# Designing an antibody Fv against a putative quinol monooxygenase

The target was a putative quinol monooxygenase from Cyanophyceae.

Target sequence: MTVPTMHVVARIVAQAGCEEALRSALLALVEQTRQEPGCIRYDLFQNPADSTEFVTMEEWQDEAAIATHLAGEAVQSALAKCAPLLAKSPEIISYVKISA

Starting Fv, numbered sequentially along each chain: VH: DVQLQESGPSLVKPSQTLSLTCSVTGDSSGNNLWSWIRKFPGNRLEYMGFVFFNNFTYYNPSLKSRISITRDTSKNQYYLDLNSVTTEDTATYYCANNPMRYWGQGTLVTVSA VL: DIVLTQSPATLSVTPGNSVSLSCRASQSISSLLHWYQQKSHESPRLLIKYASTLMSGIPSRFSGSGSGTDFTLSINSVETEDFGMYFCQQLYDAPFTFGGGTKLEIK

Co-folded model of the target and the binder:
């Protein structure tokens, strides 16, 4: 019996005019996050129809790894830089994969 | 629209903790960045810190170890605690939201023996 | 900390004339700069966000320009209600520091 991994989708929307600053801060977060124990995948996407919208698609060993990440310095540093650039609060939702 | 109002004591003695409340009314669904800023005599503004969604906080290093910013979302209130105050902490204190679009009216806090 | 230097410290102007206020950053902050007006006994009012975007309800005589390190707030045909303090604030990196302000006063 295998323990299922956890998937996270975070939706992050920039204020108009702040897309490049947000992209840069999120790319730095991606690079740091991929080195964390328990991070299986961490990818950043931008909506081609709406350049203010970014999504991370993440896979983590378990919920403890997610909690450690959210409390970690990489996230704290990214928030100190990104918080005033956002149009709304980030939406962060965890999923369990149900397909093969 | 969002309305903010600061409340708390106007006089605090040195070495005590300054505690202020920001009460928020109106639609705050857009941006949950809640900041404290102070204005010293002589018109110098200082960004003190914020609390953000999911209780993430940032504190100005100039104030670290002395400052705490917290929230109670059920009351729609945000709090500033500044420990071990001196006369140099005398200022008008503001809360602000939606990256600095909405400001409270400000509350003058005097630190004096 | 990123230092914002505002000049001049005081600007005396006759109503009807135009003025420009300067804010200079100690490093590039892209266009991540806000301009505020603060009149006596009032809280700051956001005039311009992100260097050049005029806030809703602010008169069109206000405009902002610049990027990188040098930023300008322009007021065309100053009116008597425009006198007061003007501050810039950077939003590039925390702490989100303010400039020292420019006092706009009647000549």
């Amino acid at each position: 019996m295998t323990v299922p991994t956890m998937h996270v989708v975070a939706r992050i929307v920039a204020q108009a005019g702040c897309e490049e600053a947000l992209r840069s801060a999120l790319l730095a977060l991606v690079e740091q996050t991929r080195q964390e124990p328990g991070c299986i995948r961490y990818d950043l996407f931008q909506n081609p129809a709406d350049s203010t919208e970014f999504v991370t698609m993440e896979e983590w060993q378990d919920e403890a790894a997610i909690a450690t990440h959210l409390a970690g310095e990489a996230v704290q540093s990214a928030l100190a830089k990104c918080a005033p650039l956002l149009a709304k609060s980030p939406e962060i939702i965890s999923y369990v994969k149900i397909s093969a | 629209d969002v309305q903010l109002q600061e409340s708390g004591p106007s006089l605090v003695k040195p070495s005590q903790t300054l505690s202020l409340t920001c009460s928020v009314t109106g639609d705050s669904s857009g941006n949950n960045l809640w900041s404290w800023i102070r204005k010293f005599p002589g018109n110098r503004l200082e960004y003190m810190g914020f609390v953000f969604f999911n209780n993430f906080t940032y504190y100005n290093p100039s104030l670290k170890s002395r400052i705490s910013i917290t929230r109670d979302t059920s009351k729609n209130q945000y709090y500033l605690d500044l420990n071990s105050v001196t006369t140099e902490d005398t200022a008008t204190y503001y809360c602000a939201n939606n990256p600095m679009r909405y400001w409270g009216q400000g509350t003058l806090v005097t630190v004096s023996a | 900390d990123i230092v914002l230097t505002q000049s001049p410290a005081t600007l005396s102007v006759t109503p009807g004339n135009s003025v420009s206020l300067s804010c200079r950053a100690s490093q590039s902050i892209s266009s991540l700069l806000h301009w505020y007006q603060q009149k006596s006994h009032e809280s700051p009012r956001l005039l311009i966000k992100y260097a050049s975007t005029l806030m809703s309800g602010i008169p069109s005589r206000f405009s902002g320009s610049g990027s990188g390190t040098d930023f300008t707030l322009s007021i065309n045909s100053v009116e008597t209600e425009d006198f007061g303090m003007y501050f810039c604030q950077q939003l590039y990196d925390a702490p989100f520091t303010f400039g020292g302000g420019t006092k706009l006063e009647i000549k």

All structures and binding outcomes here were predicted by computation, not measured.

## 1. VH F50M, F56Y and P99T

In the model, VH F50M, F56Y and P99T together appeared to weaken binding. VH M50 still packed against target A83, but VH Y56 only grazed target L70 and L79, where phenylalanine had rested against Q76 and L79. VH T99 touched target Q15 instead of P84. Looser hydrophobic packing may have been the cost, though no single change could be blamed. The starting design remained the template.

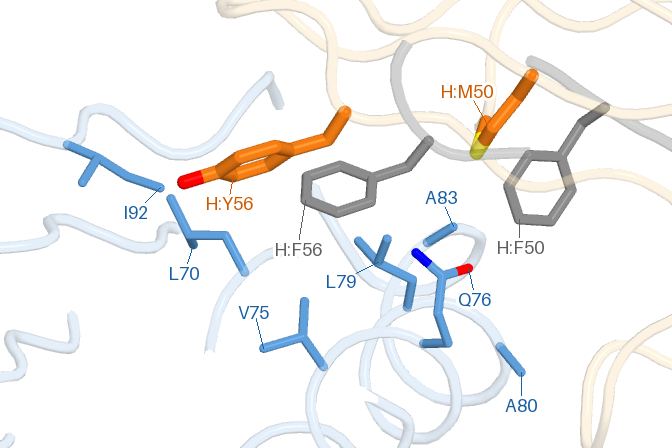
VH F56Y and F50M near target L70, Q76, L79 and A83, with old side chains gray, new ones orange and target residues blue. Only one of the repeated predictions is pictured each time, with dashes for its possible hydrogen bonds; the text follows the consensus of the predictions, so the two can differ.

## 2. VH F50S

For VH F50S, the predicted binding outlook was negative. The phenylalanine in CDR-H2 had covered A83 on a target helix, whereas serine made no lasting contact. VH L33 also lost target P84, and VH F52 lost target L86 and P90, suggesting that the ring had supported its neighbours. The template was kept.

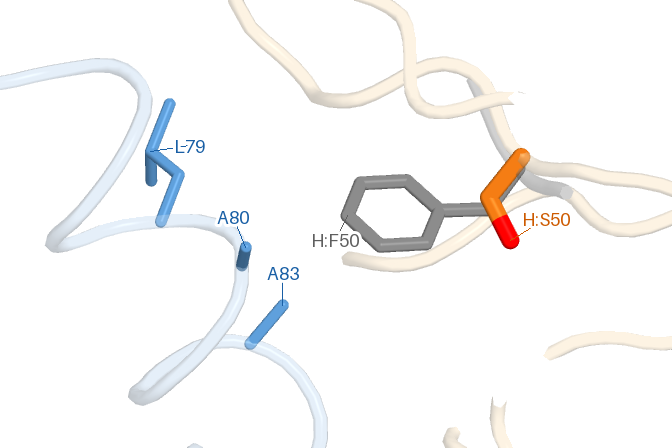
VH F50S beside target L79, A80 and A83.

## 3. VH F50E

With VH F50E, modelled binding suffered badly. Glutamate only brushed target A80, and the same neighbouring contacts disappeared as with serine. New contacts from VH F56 to target A71 and from the VH T57 backbone to target Q76 did not compensate. A charge was probably costly to bury against this nonpolar patch, and the change was discarded.

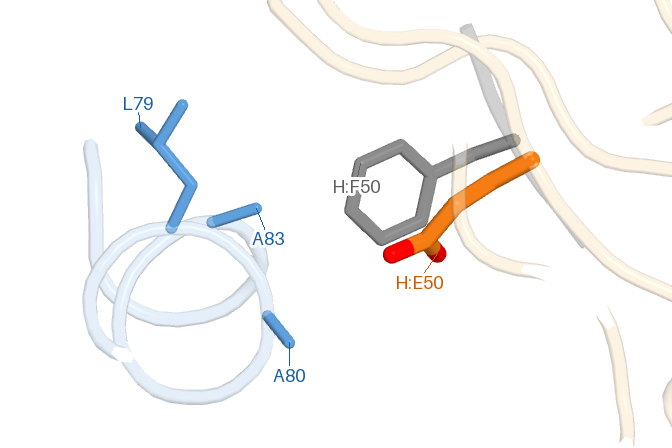
VH F50E with target L79, A80 and A83.

## 4. VL Y92W

The VL Y92W candidate was essentially unchanged in predicted binding. Tyrosine in CDR-L3 had skimmed target K81, and tryptophan skimmed both K81 and A21. At the edge of the interface, a larger ring apparently found little more to bury. The change was not carried forward.

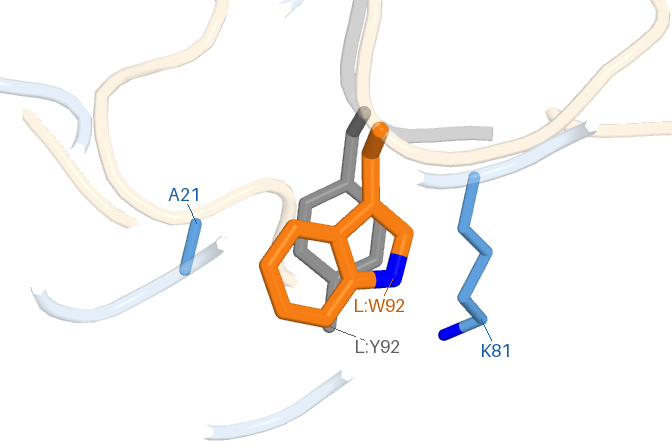
VL Y92W near target A21 and K81.

## 5. VH F53I and F56Y with VL F96V

Combining VH F53I, VH F56Y and VL F96V appeared to leave the Fv far worse at binding in the model. In the template, VH F53 had covered target L79, S89, P90 and I92, VH F56 had met target Q76 and L79, and VL F96 had rested on target P84. The candidate could not be placed reliably, so its contacts were unknown. Shrinking two rings and making another more polar may have removed too much hydrophobic packing. The template stood.

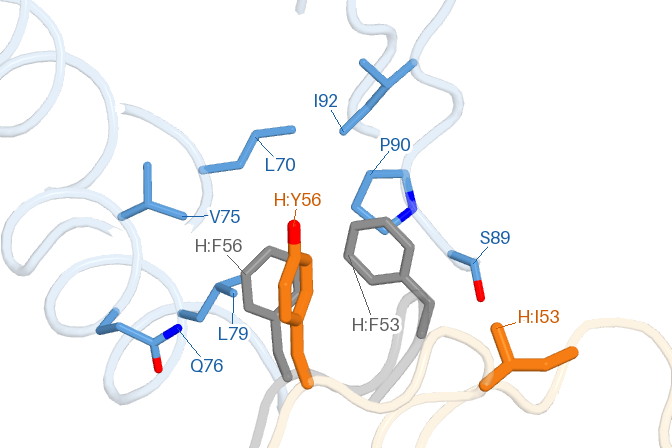
VH F56Y and F53I, overlaid on the template's pose, near target Q76, L79, S89, P90 and I92.

## 6. VH N54R with VL L91F

The computed binding outlook for VH N54R with VL L91F was positive. Asparagine had made no persistent contact, but the longer arginine hydrogen-bonded to the backbone of I92 in a target strand. VL F91 packed on target P84 as leucine had, offering a flat aromatic face of the kind that suits proline.

VH N31 also gained hydrogen bonds to the target backbone at A83 and A87, and the VH T57 backbone bonded to target Q76. Either change could have contributed, and both entered the new template.

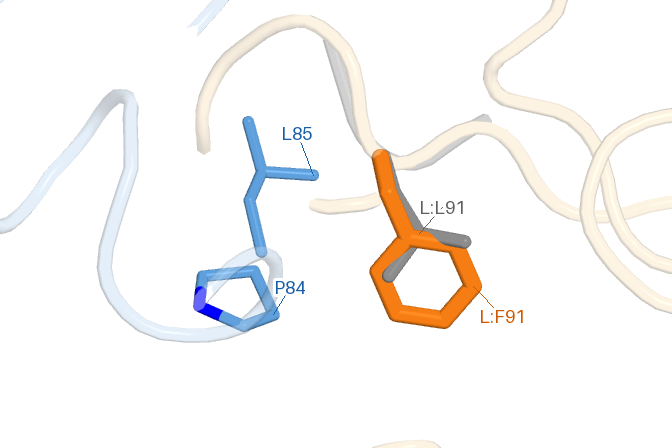
VL L91F beside target P84 and L85.

## 7. VH L33K and N98W

Predicted binding fell sharply with VH L33K and N98W. Leucine in CDR-H1 had packed against target A83 and P84. Lysine kept the A83 contact and bonded to the backbone of A83 and L86, while VH W98 reached target P84, where asparagine had made no stable contact. However, VH N31 lost its bonds to target A83, L86 and A87. Lysine may simply have displaced an existing partner while burying a charge, although crowding by tryptophan was also possible. Neither change was kept.

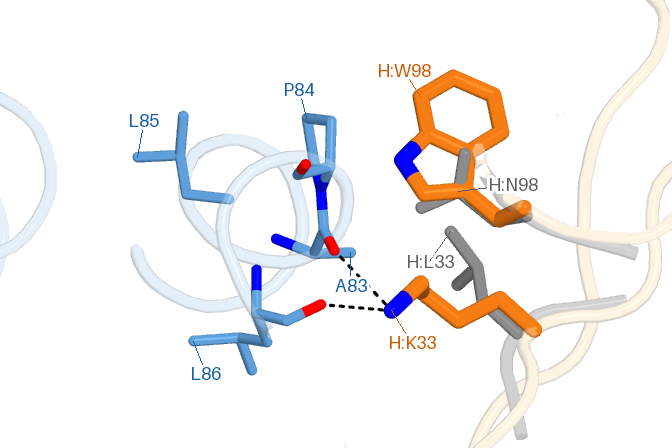
VH L33K and N98W around target A83, P84, L85 and L86.

## 8. VH G30M and Y58A with VL F91Y

The candidate carrying VH G30M, VH Y58A and VL F91Y was impaired in modelled binding. VH M30 packed on target K88 and made a backbone bond with S89, a loop that glycine had only grazed. VH A58 and VL Y91 retained their respective contacts with target A80 and P84, though VL A94 lost A80. The contacts did not clearly explain the decline; losing the bulk of VH Y58 was one possibility. The template was retained.

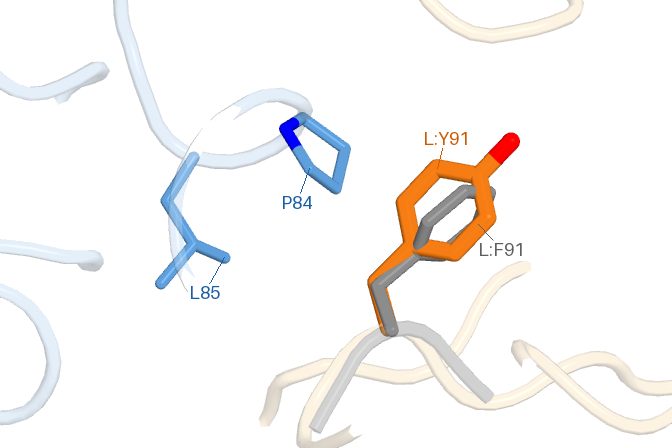
VL F91Y next to target P84 and L85.

## 9. VH N98P and P99N

In the model, VH N98P and P99N left binding no better or worse. After this swap in CDR-H3, VH P98 lightly touched target P84, and VH N99 grazed target Q15 as proline had. CDR-H1 gained contacts with target K88 and S89 but lost bonds to A83 and A87, perhaps an even trade. The swap was not adopted.

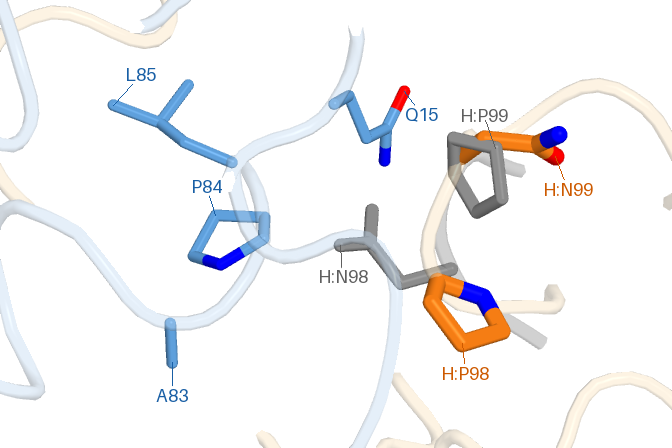
VH P99N and N98P near target Q15, A83 and P84.

## 10. VH R101Y with VL Y50H and T53E

For VH R101Y with VL Y50H and T53E, the predicted outlook was favorable. VH Y101 hydrogen-bonded to Q15 in a target loop, where arginine had found no regular partner. VL H50 kept tyrosine's packing on target C18 but gave up its bond to Q15. VL position 53 made no sustained contact before or after.

Q15 thus switched partners, while VH N31 lost its bonds to target A83, L86 and A87. These contacts did not readily account for the gain. All three changes passed into the template.

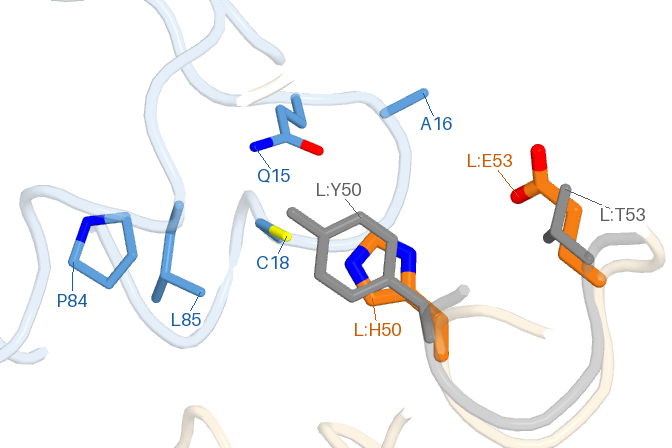
VL Y50H and T53E near target Q15, A16 and C18.

## 11. VH Y58W and P99W with VL F96L

Computed binding was largely unaffected by VH Y58W, VH P99W and VL F96L. VH P99 had packed on target Q15 and A87; tryptophan spread across P84, L86, A87 and K88 and bonded to the A83 backbone. VH W58 still met target A80, and VL L96 still met target P84. Losses elsewhere, including VH L33 on target P84 and VL L32 on target L85, may have offset the additions. The template stayed as it was.

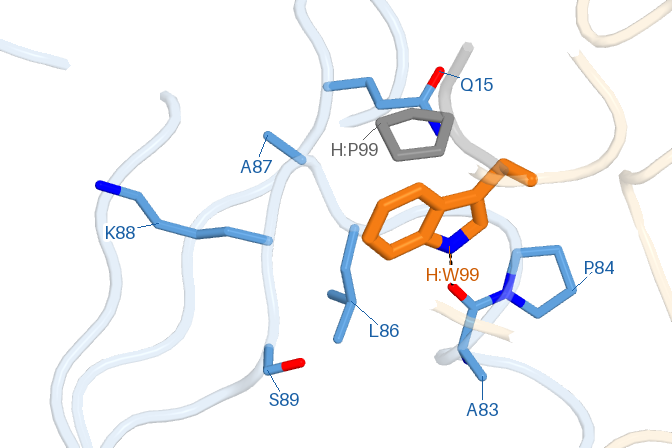
VH P99W with target Q15, A83, P84, L86, A87 and K88.

## 12. VL F96Y

The VL F96Y candidate showed improved predicted binding. The CDR-L3 ring still packed against target P84, and its added hydroxyl could reach the backbone of target A80, forming a new hydrogen bond. This probably outweighed the lost packing of VH L33 on target P84 and VL A94 on target A80. Since the change was made alone, the gain could be assigned to it, and it joined the template.

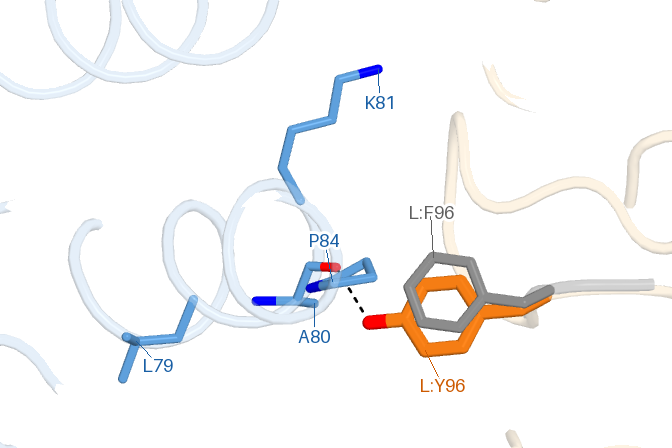
VL F96Y beside target A80, K81 and P84.

## 13. VH G30Y and F53Y with VL Y96W

Together, VH G30Y, VH F53Y and VL Y96W appeared to make modelled binding much worse. VL W96 retained target P84 but lost the bond to A80. VH Y53 kept phenylalanine's contacts with target S89, P90 and I92, while VH Y30 only brushed target S89. The missing bond plausibly mattered, but might not explain so large a drop. The template was unchanged.

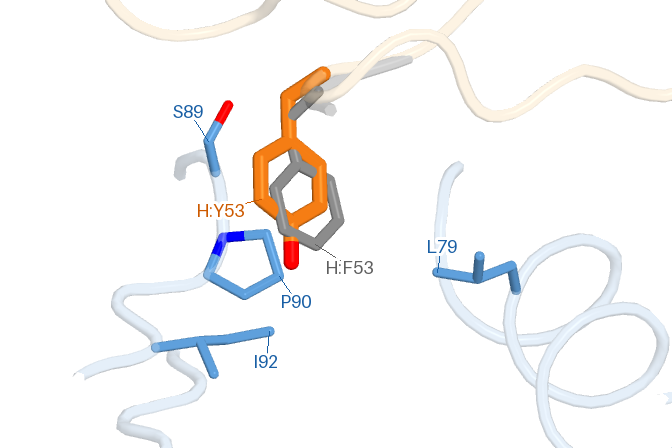
VH F53Y with target L79, S89, P90 and I92.

## 14. VH T57L, Y58P and Y101R

The computed outlook for VH T57L, Y58P and Y101R was strongly negative. VH L57 lost the backbone bond to target Q76, VH P58 scarcely reached target A80, and VH R101 lacked tyrosine's bond to target Q15. VH R54 also lost its bond to target I92. Proline restricts the backbone and cannot donate a hydrogen bond, so it may have distorted CDR-H2. None of the changes was kept.

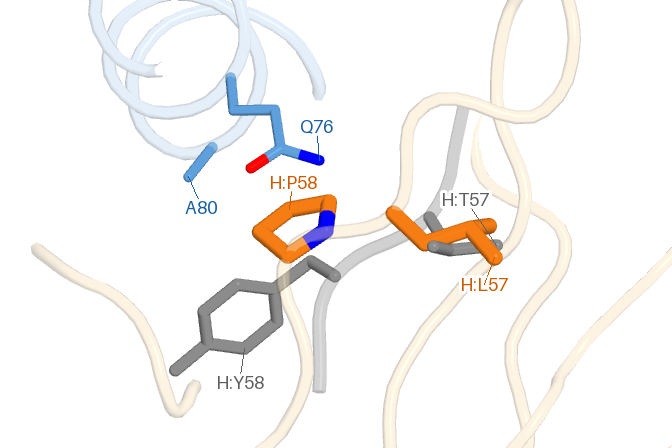
VH T57L and Y58P near target Q76 and A80.

## 15. VH Y101K

With VH Y101K, predicted binding stayed about the same. Lysine lost the bond to target Q15, and VL F91 lost target L85, while VH L33 regained target P84 and VL A94 regained target A80. The Q15 bond therefore seemed dispensable, which pointed toward the CDR-H2 changes as the main cost in candidate 14. The template kept its tyrosine.

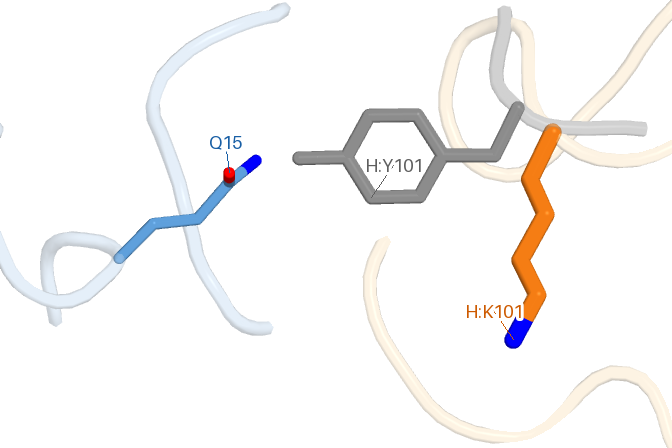
VH Y101K near target Q15.

## The resulting design

Candidate 12 was the best overall, carrying VH N54R and R101Y with VL Y50H, T53E, L91F and F96Y. Its interface was modelled with confidence, and its predicted binding was far better than that of the starting Fv.

Final sequence: VH: DVQLQESGPSLVKPSQTLSLTCSVTGDSSGNNLWSWIRKFPGNRLEYMGFVFFRNFTYYNPSLKSRISITRDTSKNQYYLDLNSVTTEDTATYYCANNPMYYWGQGTLVTVSA VL: DIVLTQSPATLSVTPGNSVSLSCRASQSISSLLHWYQQKSHESPRLLIKHASELMSGIPSRFSGSGSGTDFTLSINSVETEDFGMYFCQQFYDAPYTFGGGTKLEIK

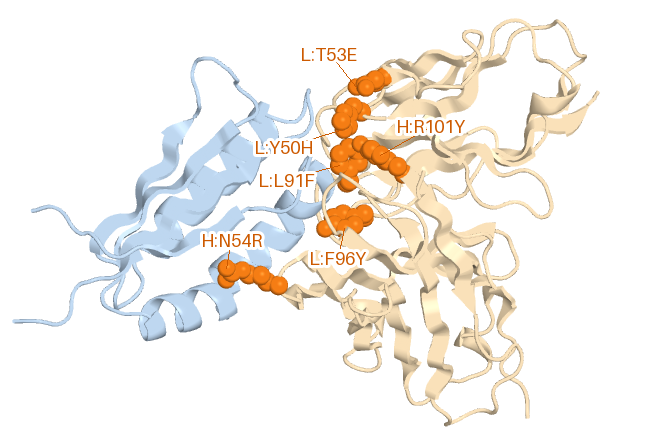
The final complex, with the target pale blue, the Fv pale orange and side chains that differ from the start as orange spheres.

## What the target wants from a binder

The predictions favored aromatic and hydrophobic cover over target L79, A80, A83, P84 and P90. VH F50, F52, F53, F56 and Y58 supplied much of it, helped by VH L33, while VL F91 and Y96 met target P84. Hydrogen bonds to the target backbone complemented this packing, most clearly from tyrosine at VL 96 to A80, and possibly from arginine at VH 54 to I92. VL 92 and VH 101 each tolerated a substitution.

The predictions argued against a small polar or acidic residue at VH 50. Lysine at VH 33, proline at VH 58, and tyrosine at VH 56 were also suspect, though they appeared only alongside other changes. Extra bulk alone brought no predicted benefit, whereas adding a well-placed hydroxyl to a ring that already packed well did.